The starting design is a 63-residue helical minibinder set against a largely helical surface of Regulator of G protein signaling 2 from Percomorphaceae. All structures here are computed, and each outcome is a prediction of how binding changes, with no measurement behind it.

Target sequence: MMPESLLQGGCCSFSPAPLDTQDTKRMCQAWKSRMHQFVQSPISWRRTCRKESKHGFLGESLDTLLSHKCGLALFRDFLKSEFCEENLDFWLACQEFRSVDSPEELRRRATSIYEEFVRANAKKQVNLDFDTRESISQNLQQPTPSCFAAAQRKIYGLMENSSFPRFVQSEQYKVLVQVRAGLAGFGRKQKGL

Starting design: PSAREQRREIRRLLLRAMERASGPARHLAMILFYEDFDDEDAEDDFTDEELDEYLAIAEALNQ

Predicted structure:
């Protein structure tokens, strides 16, 4: 007795003809059954719903998504499937960097971010123009809290204009929406029967 | 088992599902883990009934 609209928004309805649609449909049906059992347990839903404001805003904008741990995790997982999770990892490192308040820690963290994400041949190099990369390199000895701000904005724009629109059409997003709909009282209608 | 032991087992099963499951089961495990079980030492007020239900869900996600 699950709402058909919630489950159809999950994993079976959004992709053009997958290579093996019957296996996908079987997995969706099994997962729909487990999700239905989860939403029929009001005690579990009450605990999860305690963080209502966080769930109510997931997926409306990239800013909202990135303000929640589960939104971050699902978006990172999506970016891994597109081989660009370094963009989110860089953005997060820059966000944490902005709150550093000692010059010695600023130098240490700026060097770490540069080595991991910015320098030529960095293991997780993000795509930045030459001038932006050089400006960061020149400021590593005496970095300010804003030394990555331009790079962070450019990487955010890449995600906002490309990855995020595709994310809202993804399986990760559909599961997030289904959980959110269940948290909003899906199980109460079931119990009314 | 104590509530603390149950929370640790739920956390362990969710981490395992995040590594081994696929599709919506893995994604549900991620949502549950990052909402309520990512901090091993978190103070929470789950009832015994809630912990039992989370455990059953976490076990099911590993099938």
């Amino acid at each position: 007795m699950m709402p058909e609209s919630l489950l159809q928004g999950g994993c079976c309805s959004f992709s053009p003809a997958p290579l093996d649609t019957q296996d996908t449909k079987r997995m969706c049906q099994a997962w729909k059954s487990r999700m239905h059992q989860f939403v029929q347990s009001p005690i579990s839903w009450r605990r999860t719903c305690r963080k209502e404001s966080k769930h109510g805003f997931l997926g409306e904008s990239l800013d909202t998504l990135l303000s929640h741990k589960c939104g971050l995790a699902l978006f990172r997982d999506f970016l891994k499937s597109e081989f660009c999770e370094e963009n989110l990892d860089f953005w997060l490192a820059c966000q944490e960097f902005r709150s550093v308040d000692s010059p010695e820690e600023l130098r240490r963290r700026a060097t770490s971010i540069y080595e991991e994400f910015v320098r030529a041949n960095a293991k997780k190099q993000v795509n930045l123009d030459f001038d932006t990369r050089e400006s960061i390199s020149q400021n590593l000895q005496q970095p300010t809290p804003s030394c990555f701000a331009a790079a962070q904005r450019k990487i955010y724009g890449l995600m906002e204009n490309s990855s995020f629109p595709r994310f809202v059409q993804s399986e990760q997003y559909k599961v997030l929406v289904q959980v959110r709909a269940g948290l909003a009282g899906f199980g109460r209608k079931q119990k009314g029967l | 088992p104590s509530a603390r032991e149950q929370r640790r087992e739920i956390r362990r099963l969710l981490l395992r599902a995040m590594e081994r499951a696929s599709g919506p089961a893995r994604h549900l495990a991620m949502i549950l883990f990052y909402e309520d079980f990512d901090d091993e030492d978190a103070e929470d007020d789950f009832t015994d009934e809630e912990l039992d239900e989370y455990l059953a869900i976490a076990e099911a996600l590993n099938q």

The binder's second helix supplies most of the contacts. Its Pro24, His27, Leu28, Met30, Ile31, Leu32 and Tyr34 cover a surface that includes target Trp31, Met35, Phe38, Ala73, Leu74 and Val175, while its Arg26, Asp36 and Asp38 form salt bridges with target Asp77, Lys51 and Lys69, respectively. The following loop meets target Arg47 and Arg50, and the third helix reaches target Phe38, Ser41 and Ile43. Each variant is compared with the template, the best design up to that point.

Phenylalanine in place of binder Met30 scores below the template. The methionine lies against target Ala73, Leu74 and Asp77, whereas the ring keeps only Asp77. The binder also shifts, separating its Pro24 from target Trp31 and breaking a backbone hydrogen bond between its Glu35 and target Lys51. A rigid ring probably fits this space less well than a flexible chain.

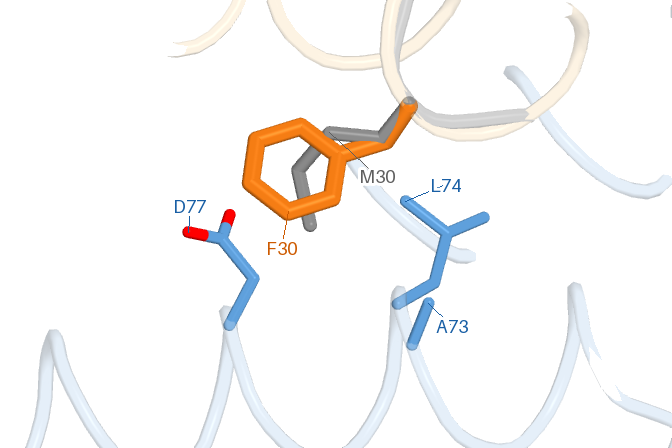
Phenylalanine (orange) in place of Met30 (gray), with target Ala73, Leu74 and Asp77 (blue) and the old binder overlaid on the new pose. Throughout, dashed lines are the polar contacts of just the one model drawn; a bond that most other predictions lack is treated as absent in the text.

With tryptophan in place of Asp44 in the binder's loop, the variant scores below the template. The aspartate only grazes target Arg47, and the tryptophan, in a shifted pose, only grazes target Lys189. The large ring appears to find no surface to bury itself against.

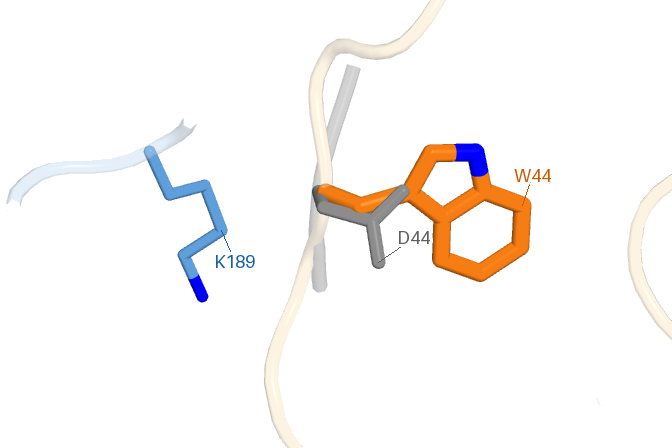
Tryptophan in place of Asp44, overlaid in the new pose, with target Lys189.

Glutamate in place of Ile57, on the binder's third helix, scores far below the template. Isoleucine rests against target Phe38, while the variant cannot be placed on the target with confidence. A charged carboxylate is likely a poor substitute for hydrocarbon beside this aromatic ring.

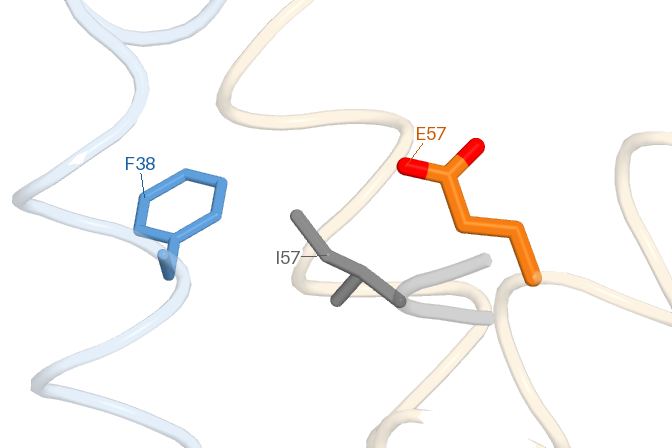
Glutamate in place of Ile57, laid onto the earlier pose, with target Phe38.

A variant with tyrosine in place of binder Arg26 scores far below the template. The tyrosine still touches target Asp77, but a neutral ring cannot reproduce the arginine's salt bridge. This suggests that the position needs the complementary charge as well as the contact.

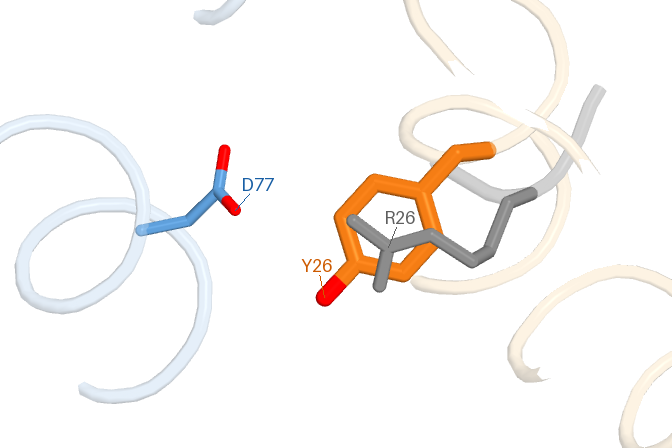
Tyrosine in place of Arg26, with target Asp77.

Leucine in place of binder Glu35 scores about level with the template and is not kept. The backbone hydrogen bond with target Lys51 and the contact with target Cys70 give way to a contact with target Cys49. The exchange seems roughly even, implying that the negative charge is dispensable here.

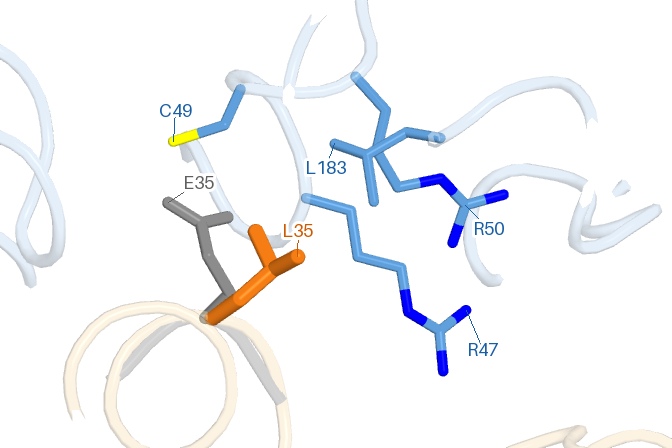
Leucine in place of Glu35, overlaid in the new pose, with target Arg47, Cys49, Arg50 and Leu183.

Valine in place of Leu61, near the end of the binder's third helix, scores above the template. Leucine has no consistent partner on the target, whereas valine meets target Trp31. The shorter branched side chain may settle more readily against the indole ring. Val61 is carried forward in the new template.

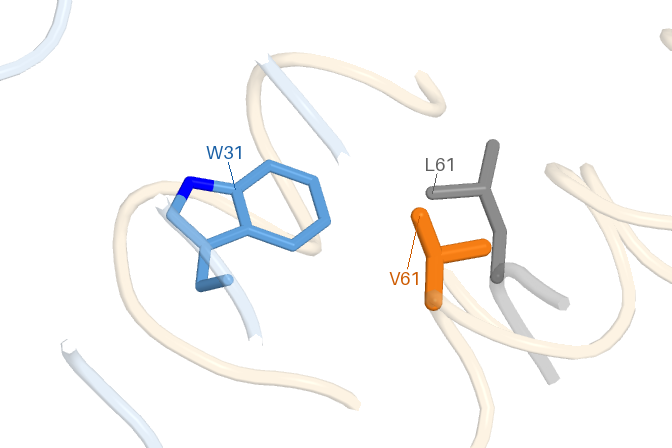
Valine in place of Leu61, with target Trp31.

With asparagine in place of binder Asp38, the design scores far below the template. The salt bridge to target Lys69 dwindles to a glancing contact, and a regained contact between binder Ile31 and target Val179 does not compensate. Because asparagine is nearly the same size and shape as aspartate, the lost charge is the likely cause.

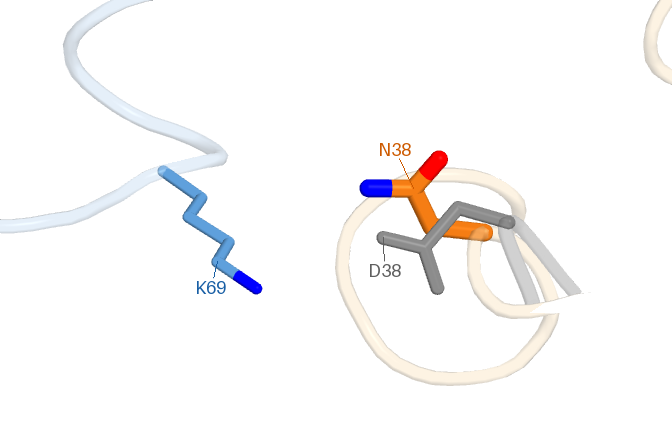
Asparagine in place of Asp38, with target Lys69.

Aspartate in place of binder Tyr34 scores below the template. The tyrosine spreads across target Lys69, Cys70 and Ala73. The variant sits differently, with Asp34 instead joined to target Lys32 by a backbone hydrogen bond. A short, charged side chain presumably cannot supply the broad surface that helps hold the original arrangement.

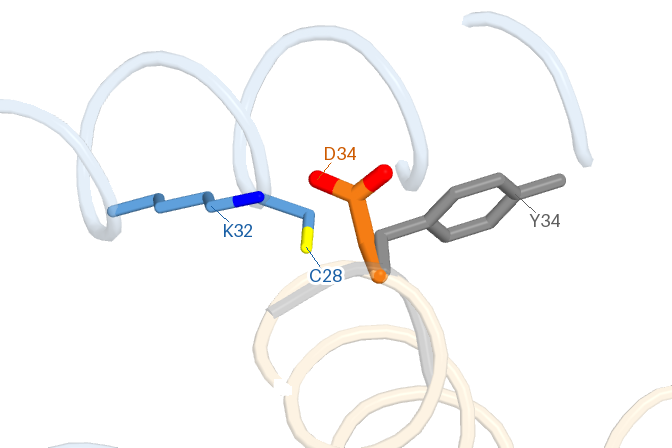
Aspartate in place of Tyr34, overlaid in the new pose, with target Cys28 and Lys32.

The variant carrying aspartate in place of binder Ile31 scores far below the template. Isoleucine nestles among target Leu74, Val175 and Leu176, whereas aspartate, in a different pose, merely brushes target Ala73. Burying a charge among these nonpolar residues would strip it of water without offering a partner, which may explain the rearrangement.

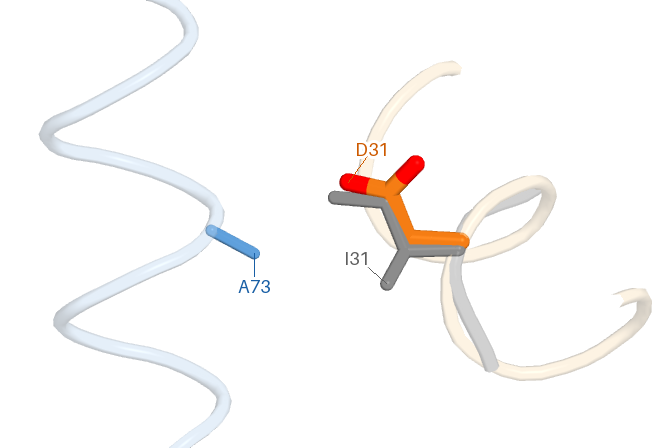
Aspartate in place of Ile31, overlaid in the new pose, with target Ala73.

Glycine in place of binder Ile57 scores far below the template, and no reliable bound arrangement emerges. Glycine removes the side chain that meets target Phe38 and may also loosen the helix. Together with the glutamate result, this points to a need for nonpolar bulk here, beyond simply avoiding charge.

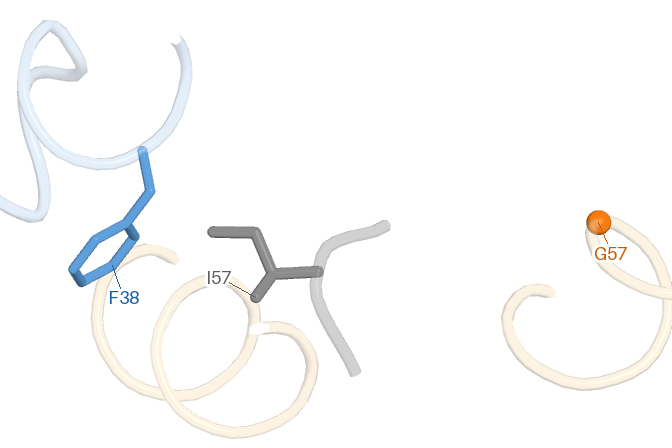
Glycine in place of Ile57, laid onto the earlier pose, with target Phe38.

Tyrosine in place of Pro24, at the start of the binder's second helix, scores far below the template. Proline fits against target Trp31, Glu171 and Val175, and without it the binder's placement is uncertain. The much larger ring may be unable to reproduce that compact fit.

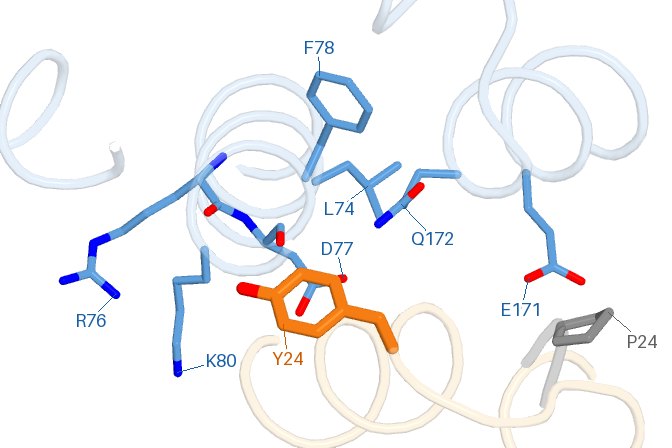
Tyrosine in place of Pro24, laid onto the earlier pose, with target residues including Leu74, Asp77, Phe78 and Glu171.

With alanine in place of binder Pro24, the variant also scores far below the template. Again, no dependable pose replaces the one in which proline meets target Trp31, Glu171 and Val175. Since small and large replacements fare alike, crowding alone is an unlikely explanation. Proline's ring shape, or its restraint on the backbone, probably matters.

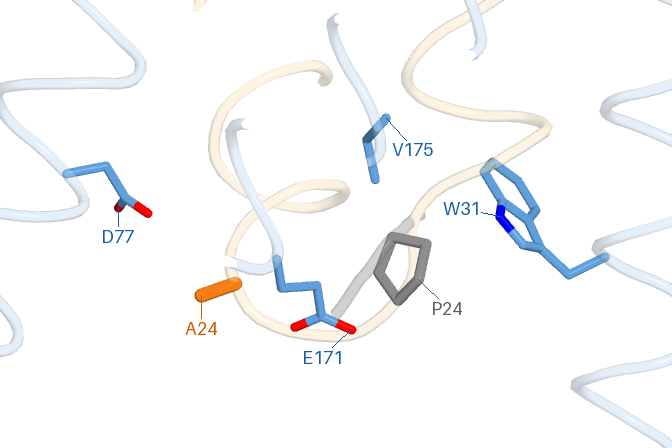
Alanine in place of Pro24, laid onto the earlier pose, with target Trp31, Asp77, Glu171 and Val175.

Valine in place of binder Ile57 scores on a par with the template, which keeps its isoleucine. Valine preserves the contact with target Phe38, while binder Ile31 picks up target Val179 and binder Glu50 picks up target Arg47, with no clear net benefit. Unlike glutamate and glycine, valine offers a branched hydrocarbon side chain, which appears sufficient.

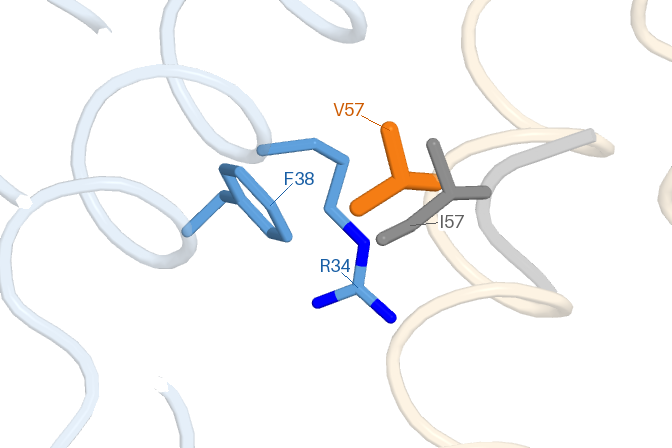
Valine in place of Ile57, with target Arg34 and Phe38.

Methionine in place of binder Arg26 scores far below the template. The salt bridge to target Asp77 disappears and the binder adopts another pose, with the methionine against target Arg34, Gln37 and Phe38. Neither this long flexible chain nor the earlier tyrosine stands in for arginine, strengthening the inference that positive charge is needed.

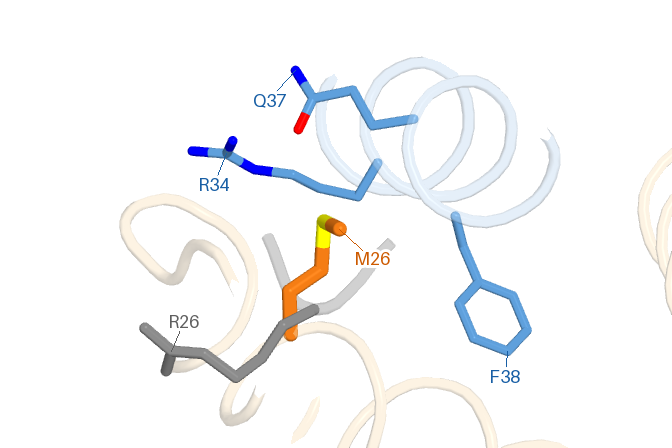
Methionine in place of Arg26, overlaid in the new pose, with target Arg34, Gln37 and Phe38.

A variant with serine in place of binder Glu35 scores above the template. In the Val61 template, the glutamate touches target Arg47 and Cys70 and forms a salt bridge with target Arg180. Serine instead lies against target Thr48 as the binder shifts. Leucine made little difference here, albeit on the earlier template, so the gain may owe more to a small side chain letting the binder settle than to removal of the charge. Ser35 joins Val61 in the template.

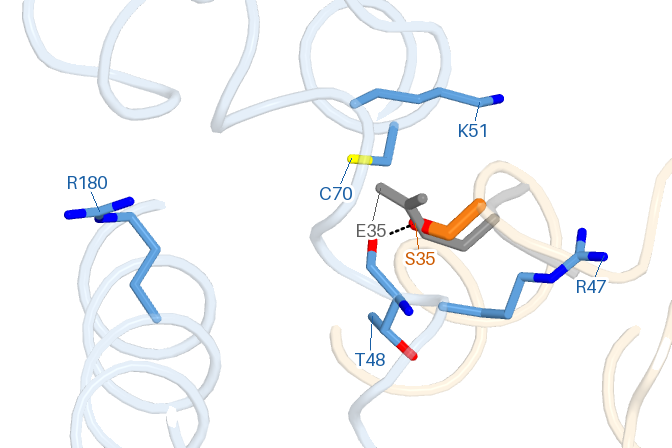
Serine in place of Glu35, with target Arg47, Thr48, Lys51, Cys70 and Arg180.

Phenylalanine in place of Tyr54, on the binder's third helix, scores about the same as the template and is not adopted. Tyrosine rests on target Ser44 and hydrogen bonds to that residue's backbone and to target Thr48. Phenylalanine, lacking the hydroxyl, lies against target Arg47 instead. The new contact may offset the loss, or the hydrogen bonds may offer little over those available from water.

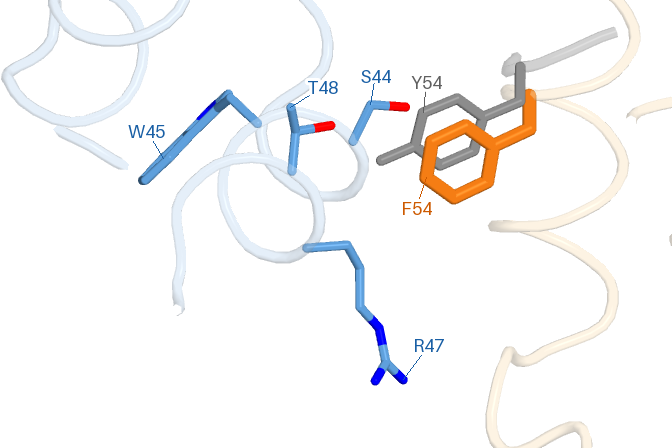
Phenylalanine in place of Tyr54, with target Ser44, Trp45, Arg47 and Thr48.

With glutamate in place of binder Asp44, the variant scores level with the template, and aspartate stays. Neither residue holds a consistent target contact. The pose nevertheless shifts, parting binder Pro24 from target Trp31 and binder Leu28 from target Met35, and breaking the salt bridge between binder Asp45 and target Arg47. The contacts do not explain why these losses carry no apparent cost.

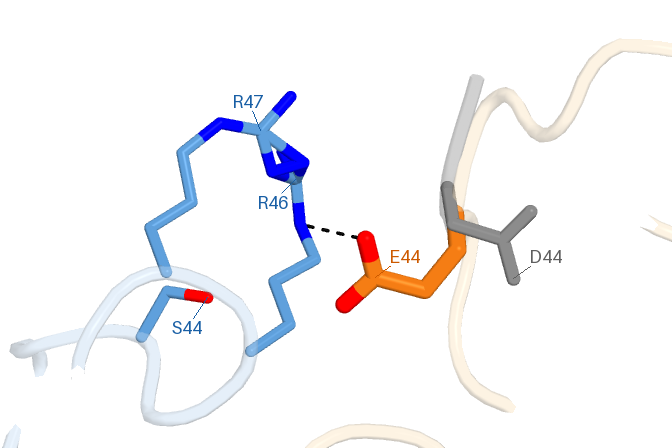
Glutamate in place of Asp44, overlaid in the new pose, with target Ser44, Arg46 and Arg47.

The best design overall has valine in place of Leu61 and serine in place of Glu35. It scores above the starting design, and its interface is predicted with confidence.

Final design: PSAREQRREIRRLLLRAMERASGPARHLAMILFYSDFDDEDAEDDFTDEELDEYLAIAEAVNQ

Most of the second helix's contacts persist, while the third helix now also reaches target Arg34, Ser44, Arg46 and Thr48. Binder Val61 is no longer among the steady contacts, so its contribution may not rest solely on touching target Trp31.

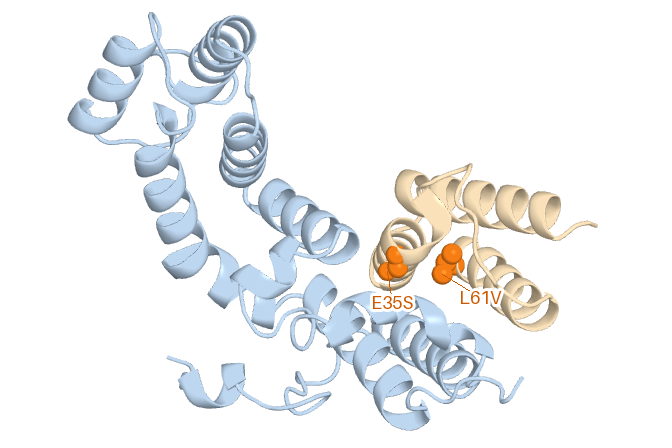
The final complex, with the target in pale blue, the binder in pale orange and the substituted Ser35 and Val61 side chains as orange spheres.

Against this target, the predictions favor a closely fitted nonpolar face flanked by complementary charges. On the binder, that means proline at 24 beside target Trp31, flexible methionine at 30 over target Ala73 and Leu74, and hydrophobic isoleucine at 31 among target Leu74, Val175 and Leu176. It also means a broad ring at 34 across target Lys69, Cys70 and Ala73, and isoleucine or valine at 57 against target Phe38. The favored charge pairs are binder Arg26 with target Asp77 and binder Asp38 with target Lys69.

Around that core, predicted binding improves with a small serine at binder position 35 and a compact valine at 61, and it tolerates either tyrosine or phenylalanine at 54 and either acidic residue at 44. The predictions argue against neutralizing position 26 or 38, putting an acid at 31, 34 or 57, removing the side chain at 57, replacing Pro24, and introducing a bulky aromatic ring at 30 or 44.